The target was a hemerythrin HHE cation binding domain-containing protein from Rhodobacterales. Its site was a helical surface on which methionine, leucine and tyrosine side chains formed a hydrophobic patch, bordered by several arginines and a pair of aspartates.

Target sequence: MLDTYAIRQTDMPEEMRLLLNQYPRDGWEAHPGFRDKTRQWLNAHRGFRMLAERVRLDTEALLDKEIAADDYAARLSLYGGRLVGNLHGHHGWEDRSYFPELSAAEPRFDAGLEVLEKDHADLDAVLDAFTRQANRIIKLTSLDEAQAMEEAGALHGQSQAIEAFLERHLGDEEDPAVPIILHHRLRG

Starting minibinder, 63 residues: SEEEKAEQFARQFAEVAKRKYGIKTEKQFEEFVSKEMKVFREMQKKGLGFVDFMKYLFELLDQ

The two are predicted to dock like this:
Amino acid sequence: MLDTYAIRQTDMPEEMRLLLNQYPRDGWEAHPGFRDKTRQWLNAHRGFRMLAERVRLDTEALLDKEIAADDYAARLSLYGGRLVGNLHGHHGWEDRSYFPELSAAEPRFDAGLEVLEKDHADLDAVLDAFTRQANRIIKLTSLDEAQAMEEAGALHGQSQAIEAFLERHLGDEEDPAVPIILHHRLRG
Amino acid sequence: SEEEKAEQFARQFAEVAKRKYGIKTEKQFEEFVSKEMKVFREMQKKGLGFVDFMKYLFELLDQ
């Protein structure tokens, strides 16, 4: 499963960090160009990390028999559904609108933004596999609980892959994007 | 709006947590949601938002 949806192991091009030295993360909130839209974007990323973690923790709780299978199915449907749906929408908007805006302001970041777009395609494949497995497990919790438990191990692996993917990918988005916004005052 | 997102999430959270918190009636459900929305509004006064509220509810779930 993890090998099929390999997480990018290569570093981003060095130029993606050029502005980060001038606009380090601990100074972002205080910068006058740091507006609500950028805060909302970063908060969406925090939300994705938290939903991915919740799915993994609930799956571990199921495997440890700490929650009932029907309680797990309800949680997986809600939190897994939010994770997948919100991620699809978020990176679709990034590819269509946000990354082009950043590229126009800082063309020297184009190669790195293309790596991030490729990450989105790879993530879509991981999310599709996760969705198929999650839907199957949800059905199994009412039809064959023993089989649901047996297959939950695969979902656990997928949830770990999603967490690791998001940890690397979202950080790599944030490092260039916020400094570009601040440097060029793209939000005023 | 952040409040609309918070209330929608709180209602969904209440649905998945009914057994844990002994929510058996519509009145109990609405009381749970109302209580948690008061927590959200206090968070807003401190500059926090929906994602912070989601973190709080996940921590509550783990208690």

All structures and binding effects described here were predicted computationally, and none was measured in an experiment.

The binder engaged the site through helices 1 and 3. Each variant was made from the current lead, initially the starting design, and compared with it.

The first variant combined Phe58Tyr and Leu61Ala in helix 3, and the modelled interaction got weaker. Binder Phe58 had rested against target Met50, Arg54 and Tyr79, and binder Leu61 against target Arg75. The variant could not be placed reliably, so a poorly accommodated hydroxyl and lost leucine packing were only possible explanations.

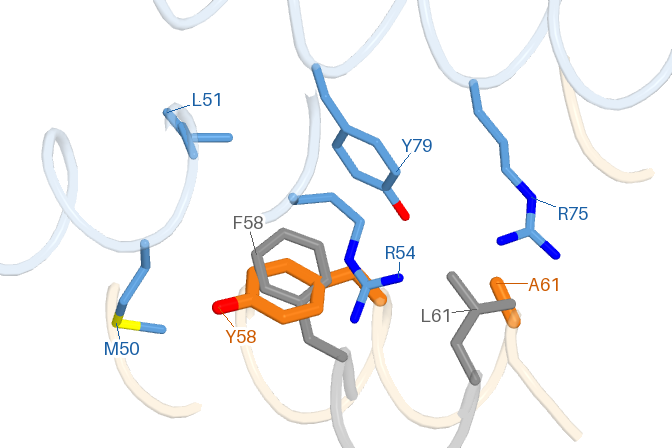
Phe58Tyr and Leu61Ala, with old side chains in gray, new ones in orange, and target Met50, Arg54, Arg75 and Tyr79 in blue. Only one of the repeated predictions is pictured each time, with dashes for its possible hydrogen bonds; the text counts only contacts that most of the models share.

Gln8Glu with Phe58Glu underperformed in silico. The new glutamates formed salt bridges, from position 8 in helix 1 to target Arg82 and from position 58 to target Arg54. However, position 58 lost contact with target Met50, and binder Phe9 traded target Tyr79 for Leu78. The added charge pairs apparently could not replace an aromatic ring on the hydrophobic patch.

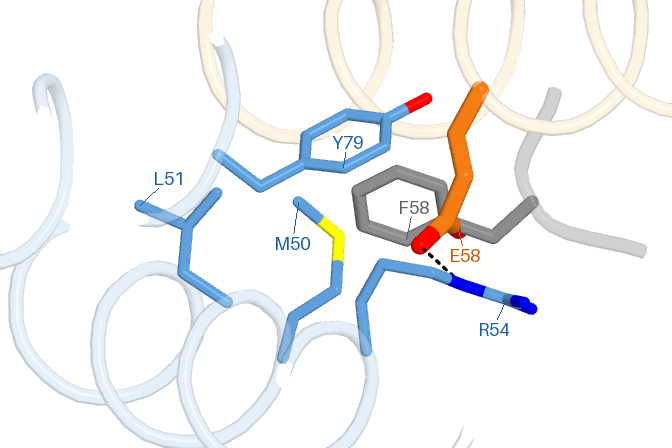
Phe58Glu beside target Met50, Leu51, Arg54 and Tyr79.

Phe13Lys with Asp52Leu was predicted to be strongly deleterious. Binder Phe13 in helix 1 had grazed target Leu78 and Tyr79, while binder Asp52 in helix 3 had paired with target Arg46. No dependable pose emerged, but removing that salt bridge or putting a charge near the patch could have been responsible.

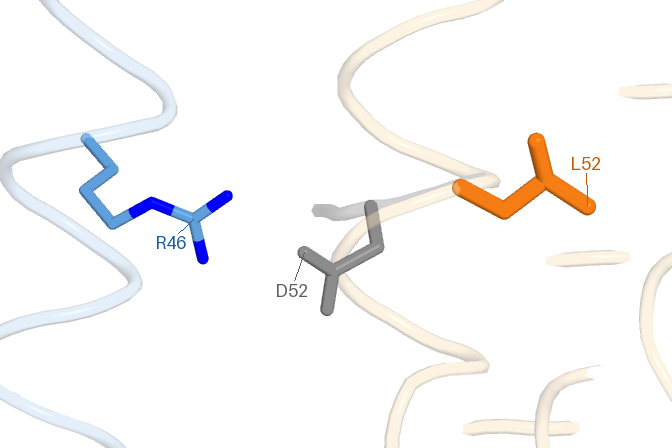
Asp52Leu near target Arg46, with the variant overlaid on the earlier pose.

With Gln12Glu and Glu26Lys, the modelled interaction got stronger, and this variant became the current lead. Position 12 in helix 1 stayed against target Leu78, while its hydrogen bond to target Arg82 became a salt bridge. Glutamate adds a complementary charge with little change in shape, which plausibly explained the gain. Position 26 in helix 2 had no lasting target contact before or after, although its contribution was not isolated.

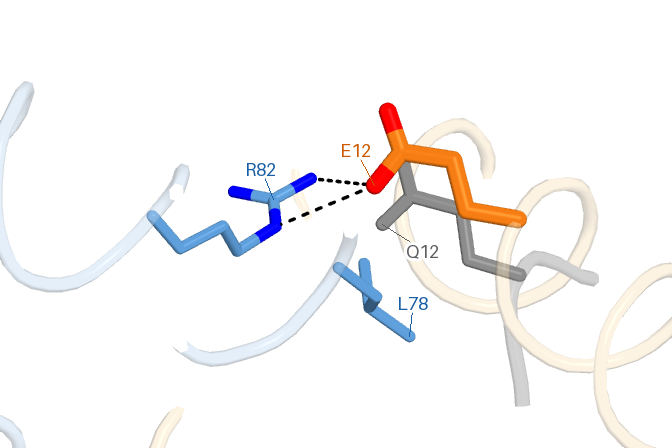
Gln12Glu beside target Leu78 and Arg82.

Gly49Ser with Met54Leu underperformed the new lead by a wide margin in silico. The serine, in the loop before helix 3, only brushed target Asn43. Binder Met54 in helix 3 had lain against target Leu51, whereas leucine merely skimmed target Met50, suggesting that a branched side chain lacked methionine's flexible reach.

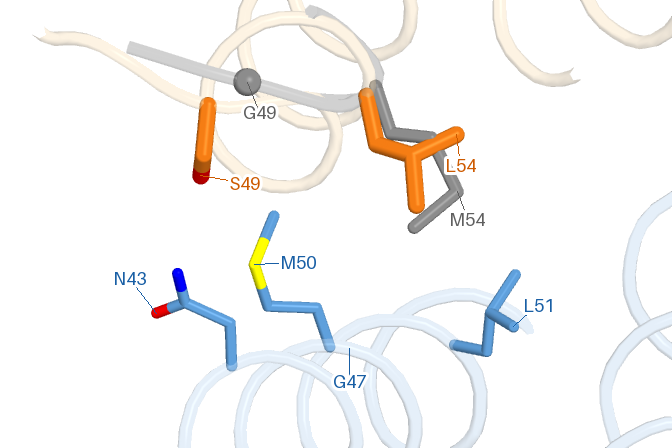
Met54Leu and Gly49Ser with target Asn43, Gly47, Met50 and Leu51.

Ala10Leu and Phe13Ser, both in helix 1, were together predicted to be neutral and were not kept. Position 10 stayed off the target, and position 13 remained marginal to it, so the aromatic ring there seemed dispensable. Binder Arg19 lost its salt bridge to target Asp70 without an evident net cost.

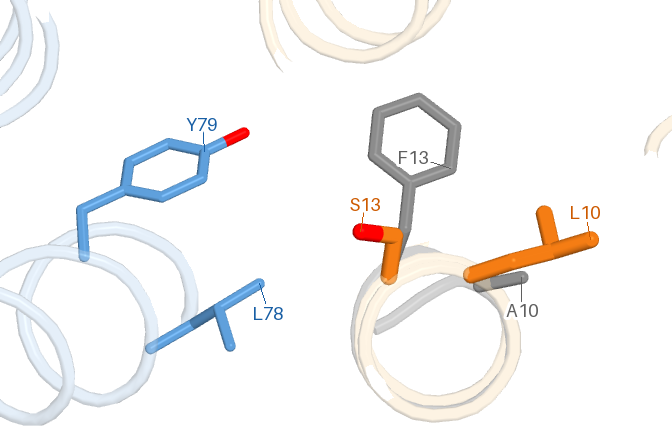
Phe13Ser and Ala10Leu with target Leu78 and Tyr79.

Introducing Gln8Trp and Phe58Trp made the modelled interaction much weaker. Binder Gln8 had been at the fringe of target Arg82, while binder Phe58 sat on the hydrophobic patch. The new complex was too uncertain to interpret, though tryptophan may have been too bulky at either position.

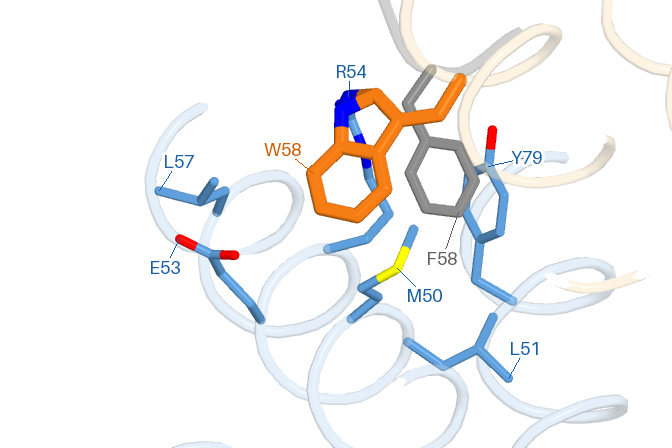
Phe58Trp among target Met50, Leu51, Glu53, Arg54, Leu57 and Tyr79.

Phe50Tyr paired with Phe58Trp was predicted to be strongly deleterious too. Binder Phe50 in helix 3 had made only glancing contact with target Arg82, and again the variant had no trustworthy placement. The shared Phe58Trp was the likeliest cause in both variants, although it was never tested alone.

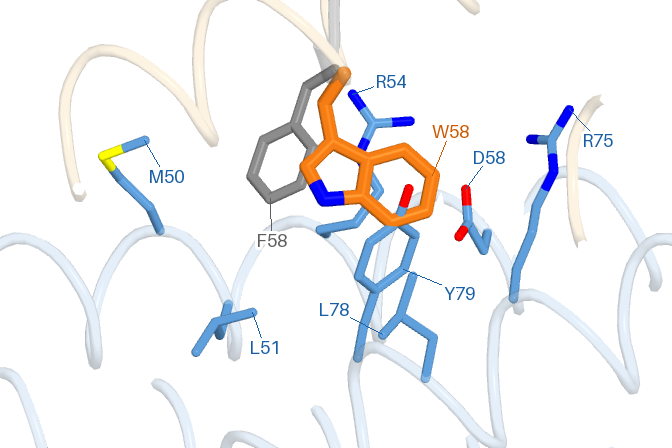
Phe58Trp overlaid on the earlier pose, near target Met50, Arg54, Arg75 and Tyr79.

Ala17Asn with Gly49Ser greatly outperformed the current lead in silico and replaced it. Neither original residue had held a steady target contact. Now binder Asn17 in helix 1 hydrogen-bonded to target Arg75 and Tyr79, and binder Ser49 to target Asn43, while binder Leu61 gained contact with target Arg54. These small polar groups probably secured separate parts of the interface. Since Gly49Ser had also appeared in a much poorer variant, the serine did not guarantee a gain.

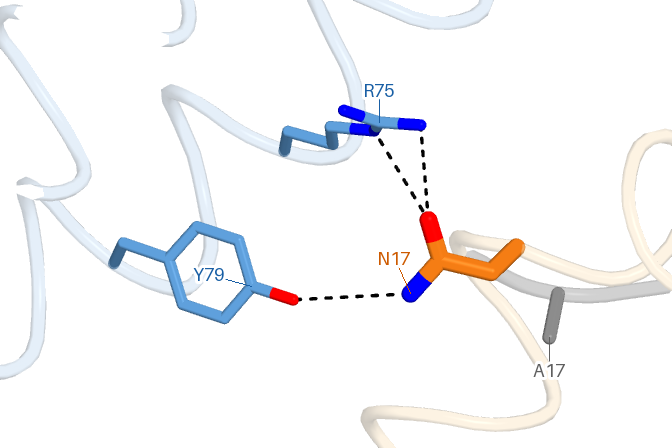
Ala17Asn beside target Arg75 and Tyr79.

After Arg19Glu and Lys55Thr, the modelled interaction was far weaker. Binder Arg19 in helix 1 had formed salt bridges with target Asp70 and Asp71, and glutamate instead put a negative charge beside the latter. Position 55 in helix 3 still touched target Met50, so the charge reversal looked the more likely cause, although binder Val51 and Met54 also lost some packing.

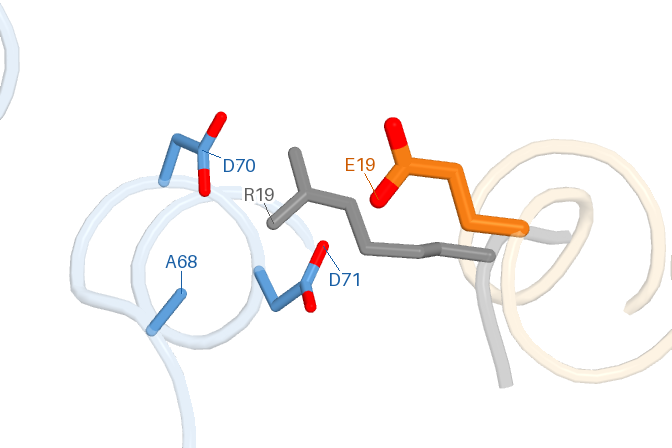
Arg19Glu near target Ala68, Asp70 and Asp71.

Val16Ala with Lys20His, both in helix 1, was predicted to be deleterious. Valine had spanned target Ala74, Arg75 and Leu78, but alanine reached only the first of these. Position 20 stayed in faint contact with target Arg75, which pointed to lost nonpolar packing at position 16.

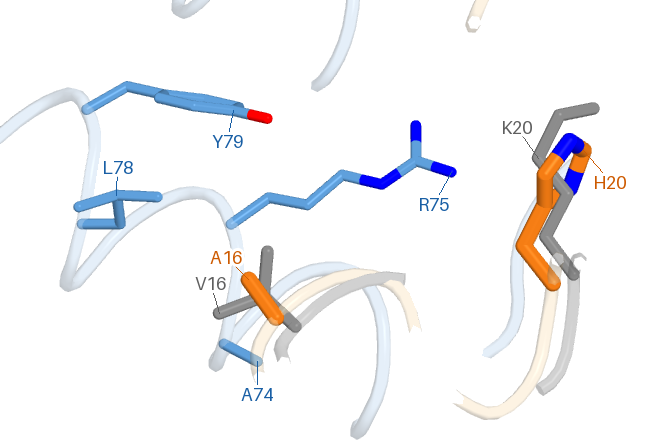
Val16Ala and Lys20His with target Ala74, Arg75, Leu78 and Tyr79.

Combining Gln8Glu with Val16Ala also underperformed in silico. Binder Glu8 again bridged to target Arg82, and the alanine again touched only target Ala74. Seeing the same loss with a different partner mutation strengthened the case that valine's bulk mattered.

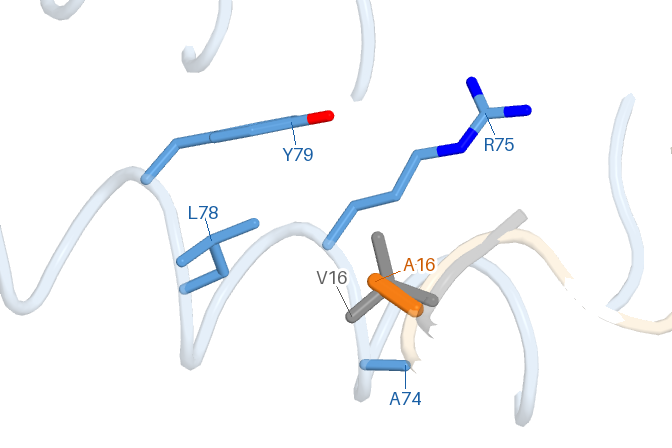
Val16Ala facing target Ala74, Arg75, Leu78 and Tyr79.

Asn17Phe and Met54Val together weakened the modelled interaction sharply. Phenylalanine leaned on target Ala74 and Arg75 but could not make asparagine's hydrogen bonds. The shorter valine kept target Met50 while losing Gly47 and Leu51. Other contacts rearranged, with both gains and losses, and either mutation could have driven the decline.

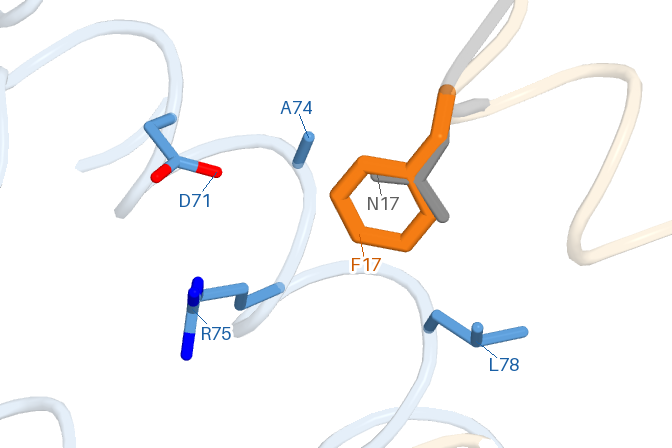
Asn17Phe near target Asp71, Ala74, Arg75 and Leu78, with the old binder overlaid on the new pose.

The Gln8Arg and Phe9Arg variant was predicted to be highly deleterious. Binder Phe9 in helix 1 had nestled against target Tyr79 and Arg82. Its replacement brought a positive charge close to that target arginine, while binder Arg8 found no stable partner. The binder shifted and lost its hydrogen bond to target Asn43, consistent with repulsion compounding the loss of the ring.

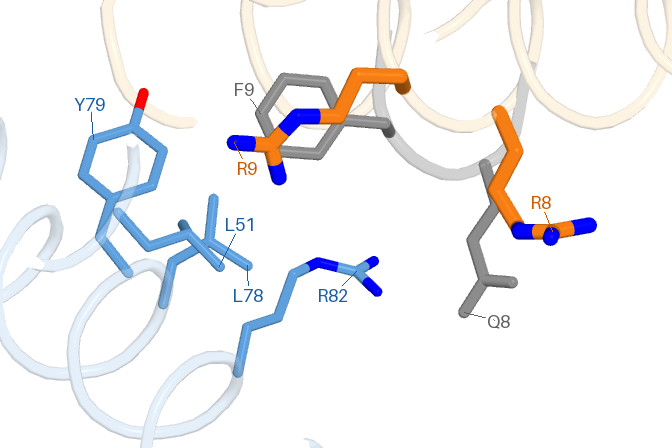
Phe9Arg and Gln8Arg with target Leu51, Leu78, Tyr79 and Arg82.

Gln8Lys with Arg19His left the modelled interaction essentially unchanged, and the current lead stayed. Position 8 remained peripheral. Histidine gave up arginine's salt bridges but still touched and hydrogen-bonded to target Asp71, suggesting that this acidic edge could accept a hydrogen-bonding partner in place of a full positive charge.

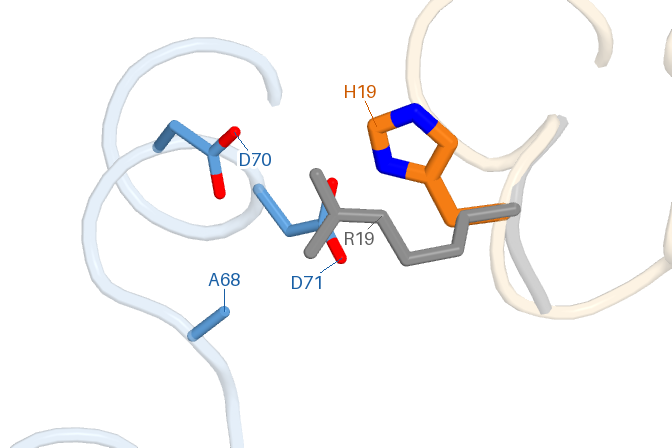
Arg19His near target Ala68, Asp70 and Asp71.

Asn17Met with Ser49Gly heavily underperformed in silico. The hydrogen bonds from these positions to target Arg75, Tyr79 and Asn43 disappeared, and neither replacement made a lasting contact. The binder moved, and its Met54 lost target Gly47 and Met50, supporting the idea that the polar contacts helped hold it in register.

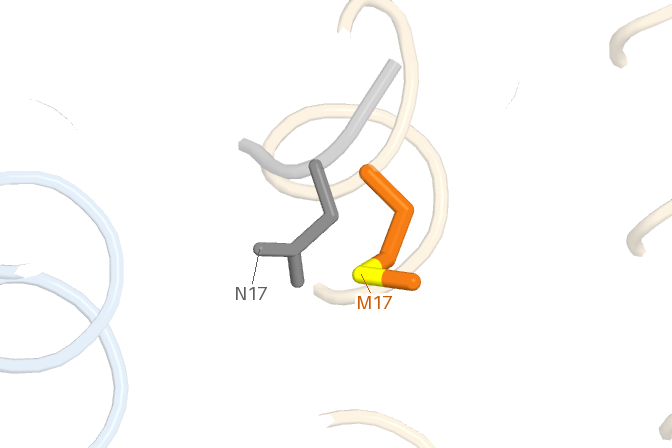
Asn17Met with the old binder overlaid on the new pose and no target residue near enough to draw.

For Lys55Arg with Phe58Leu, the prediction was strongly deleterious. Binder Arg55 kept contact with target Met50 but approached the like-charged target Arg46. Leucine retained most of phenylalanine's neighbours and added a backbone hydrogen bond with target Arg54, yet no longer reached target Leu51. Repulsion, a less completely covered patch or both could have accounted for the result.

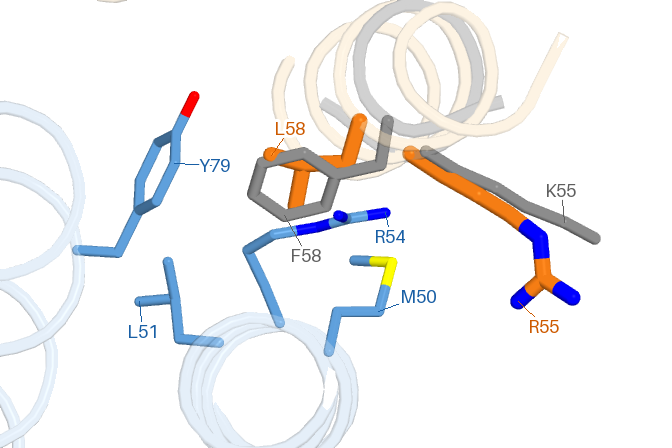
Phe58Leu and Lys55Arg with target Met50, Leu51, Arg54 and Tyr79.

Lys20His with Ser49Gly gave a much weaker modelled interaction. The binder changed position, bringing its residue 20 from the edge of target Arg75 to target Ala44. The hydrogen bond to target Asn43 vanished, and binder Val51 and Met54 both left target Met50. Lys20His had not displaced the binder earlier, so loss of the serine was the more plausible cause.

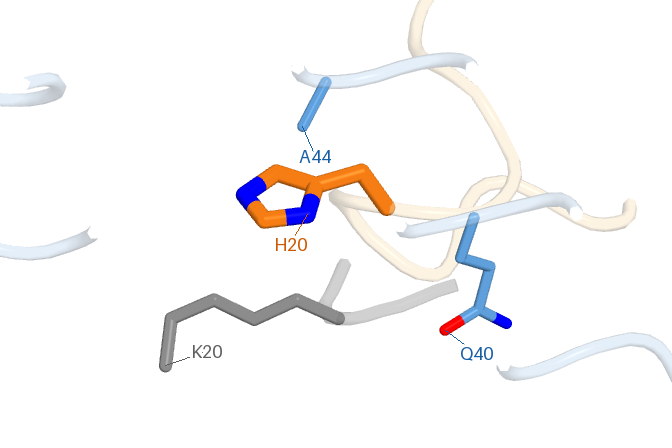
Lys20His near target Gln40 and Ala44, with the old binder overlaid on the new pose.

The best design overall carried Gln12Glu, Ala17Asn, Glu26Lys and Gly49Ser. It far outperformed the starting design in silico, and its interface was predicted with confidence.

Final sequence: SEEEKAEQFAREFAEVNKRKYGIKTKKQFEEFVSKEMKVFREMQKKGLSFVDFMKYLFELLDQ

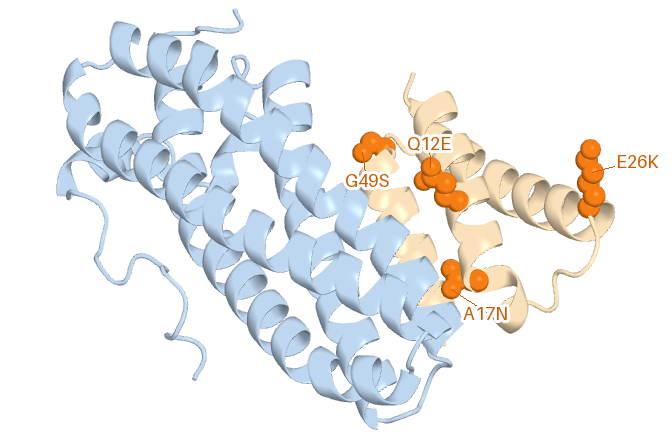
The final complex, with the target in pale blue, the binder in pale orange and the side chains that differ from the start as orange spheres.

Because mutations came in pairs, the preferences of single positions remained inferences. The predictions favored a well-fitted hydrophobic centre, with binder Phe58 and Met54 over target Met50 and Leu51, binder Phe9 against target Tyr79 and Arg82, and binder Val16 across target Ala74, Arg75 and Leu78. Binder Val51, Lys55 and Leu61 completed the packing. Around this centre, they favored short hydrogen-bonding side chains, with binder Asn17 meeting target Arg75 and Tyr79 and binder Ser49 meeting target Asn43. At the charged rim, binder Glu12, Asp52 and the unvaried Asp62 faced target Arg82, Arg46 and Arg54, respectively, and arginine or histidine at position 19 suited target Asp71. The predictions disfavored variants that replaced binder Phe58 or Met54, shrank Val16, removed the hydrogen bonds at positions 17 and 49, or brought like charges together. An extra salt bridge from position 8 did not rescue either variant in which it accompanied lost packing.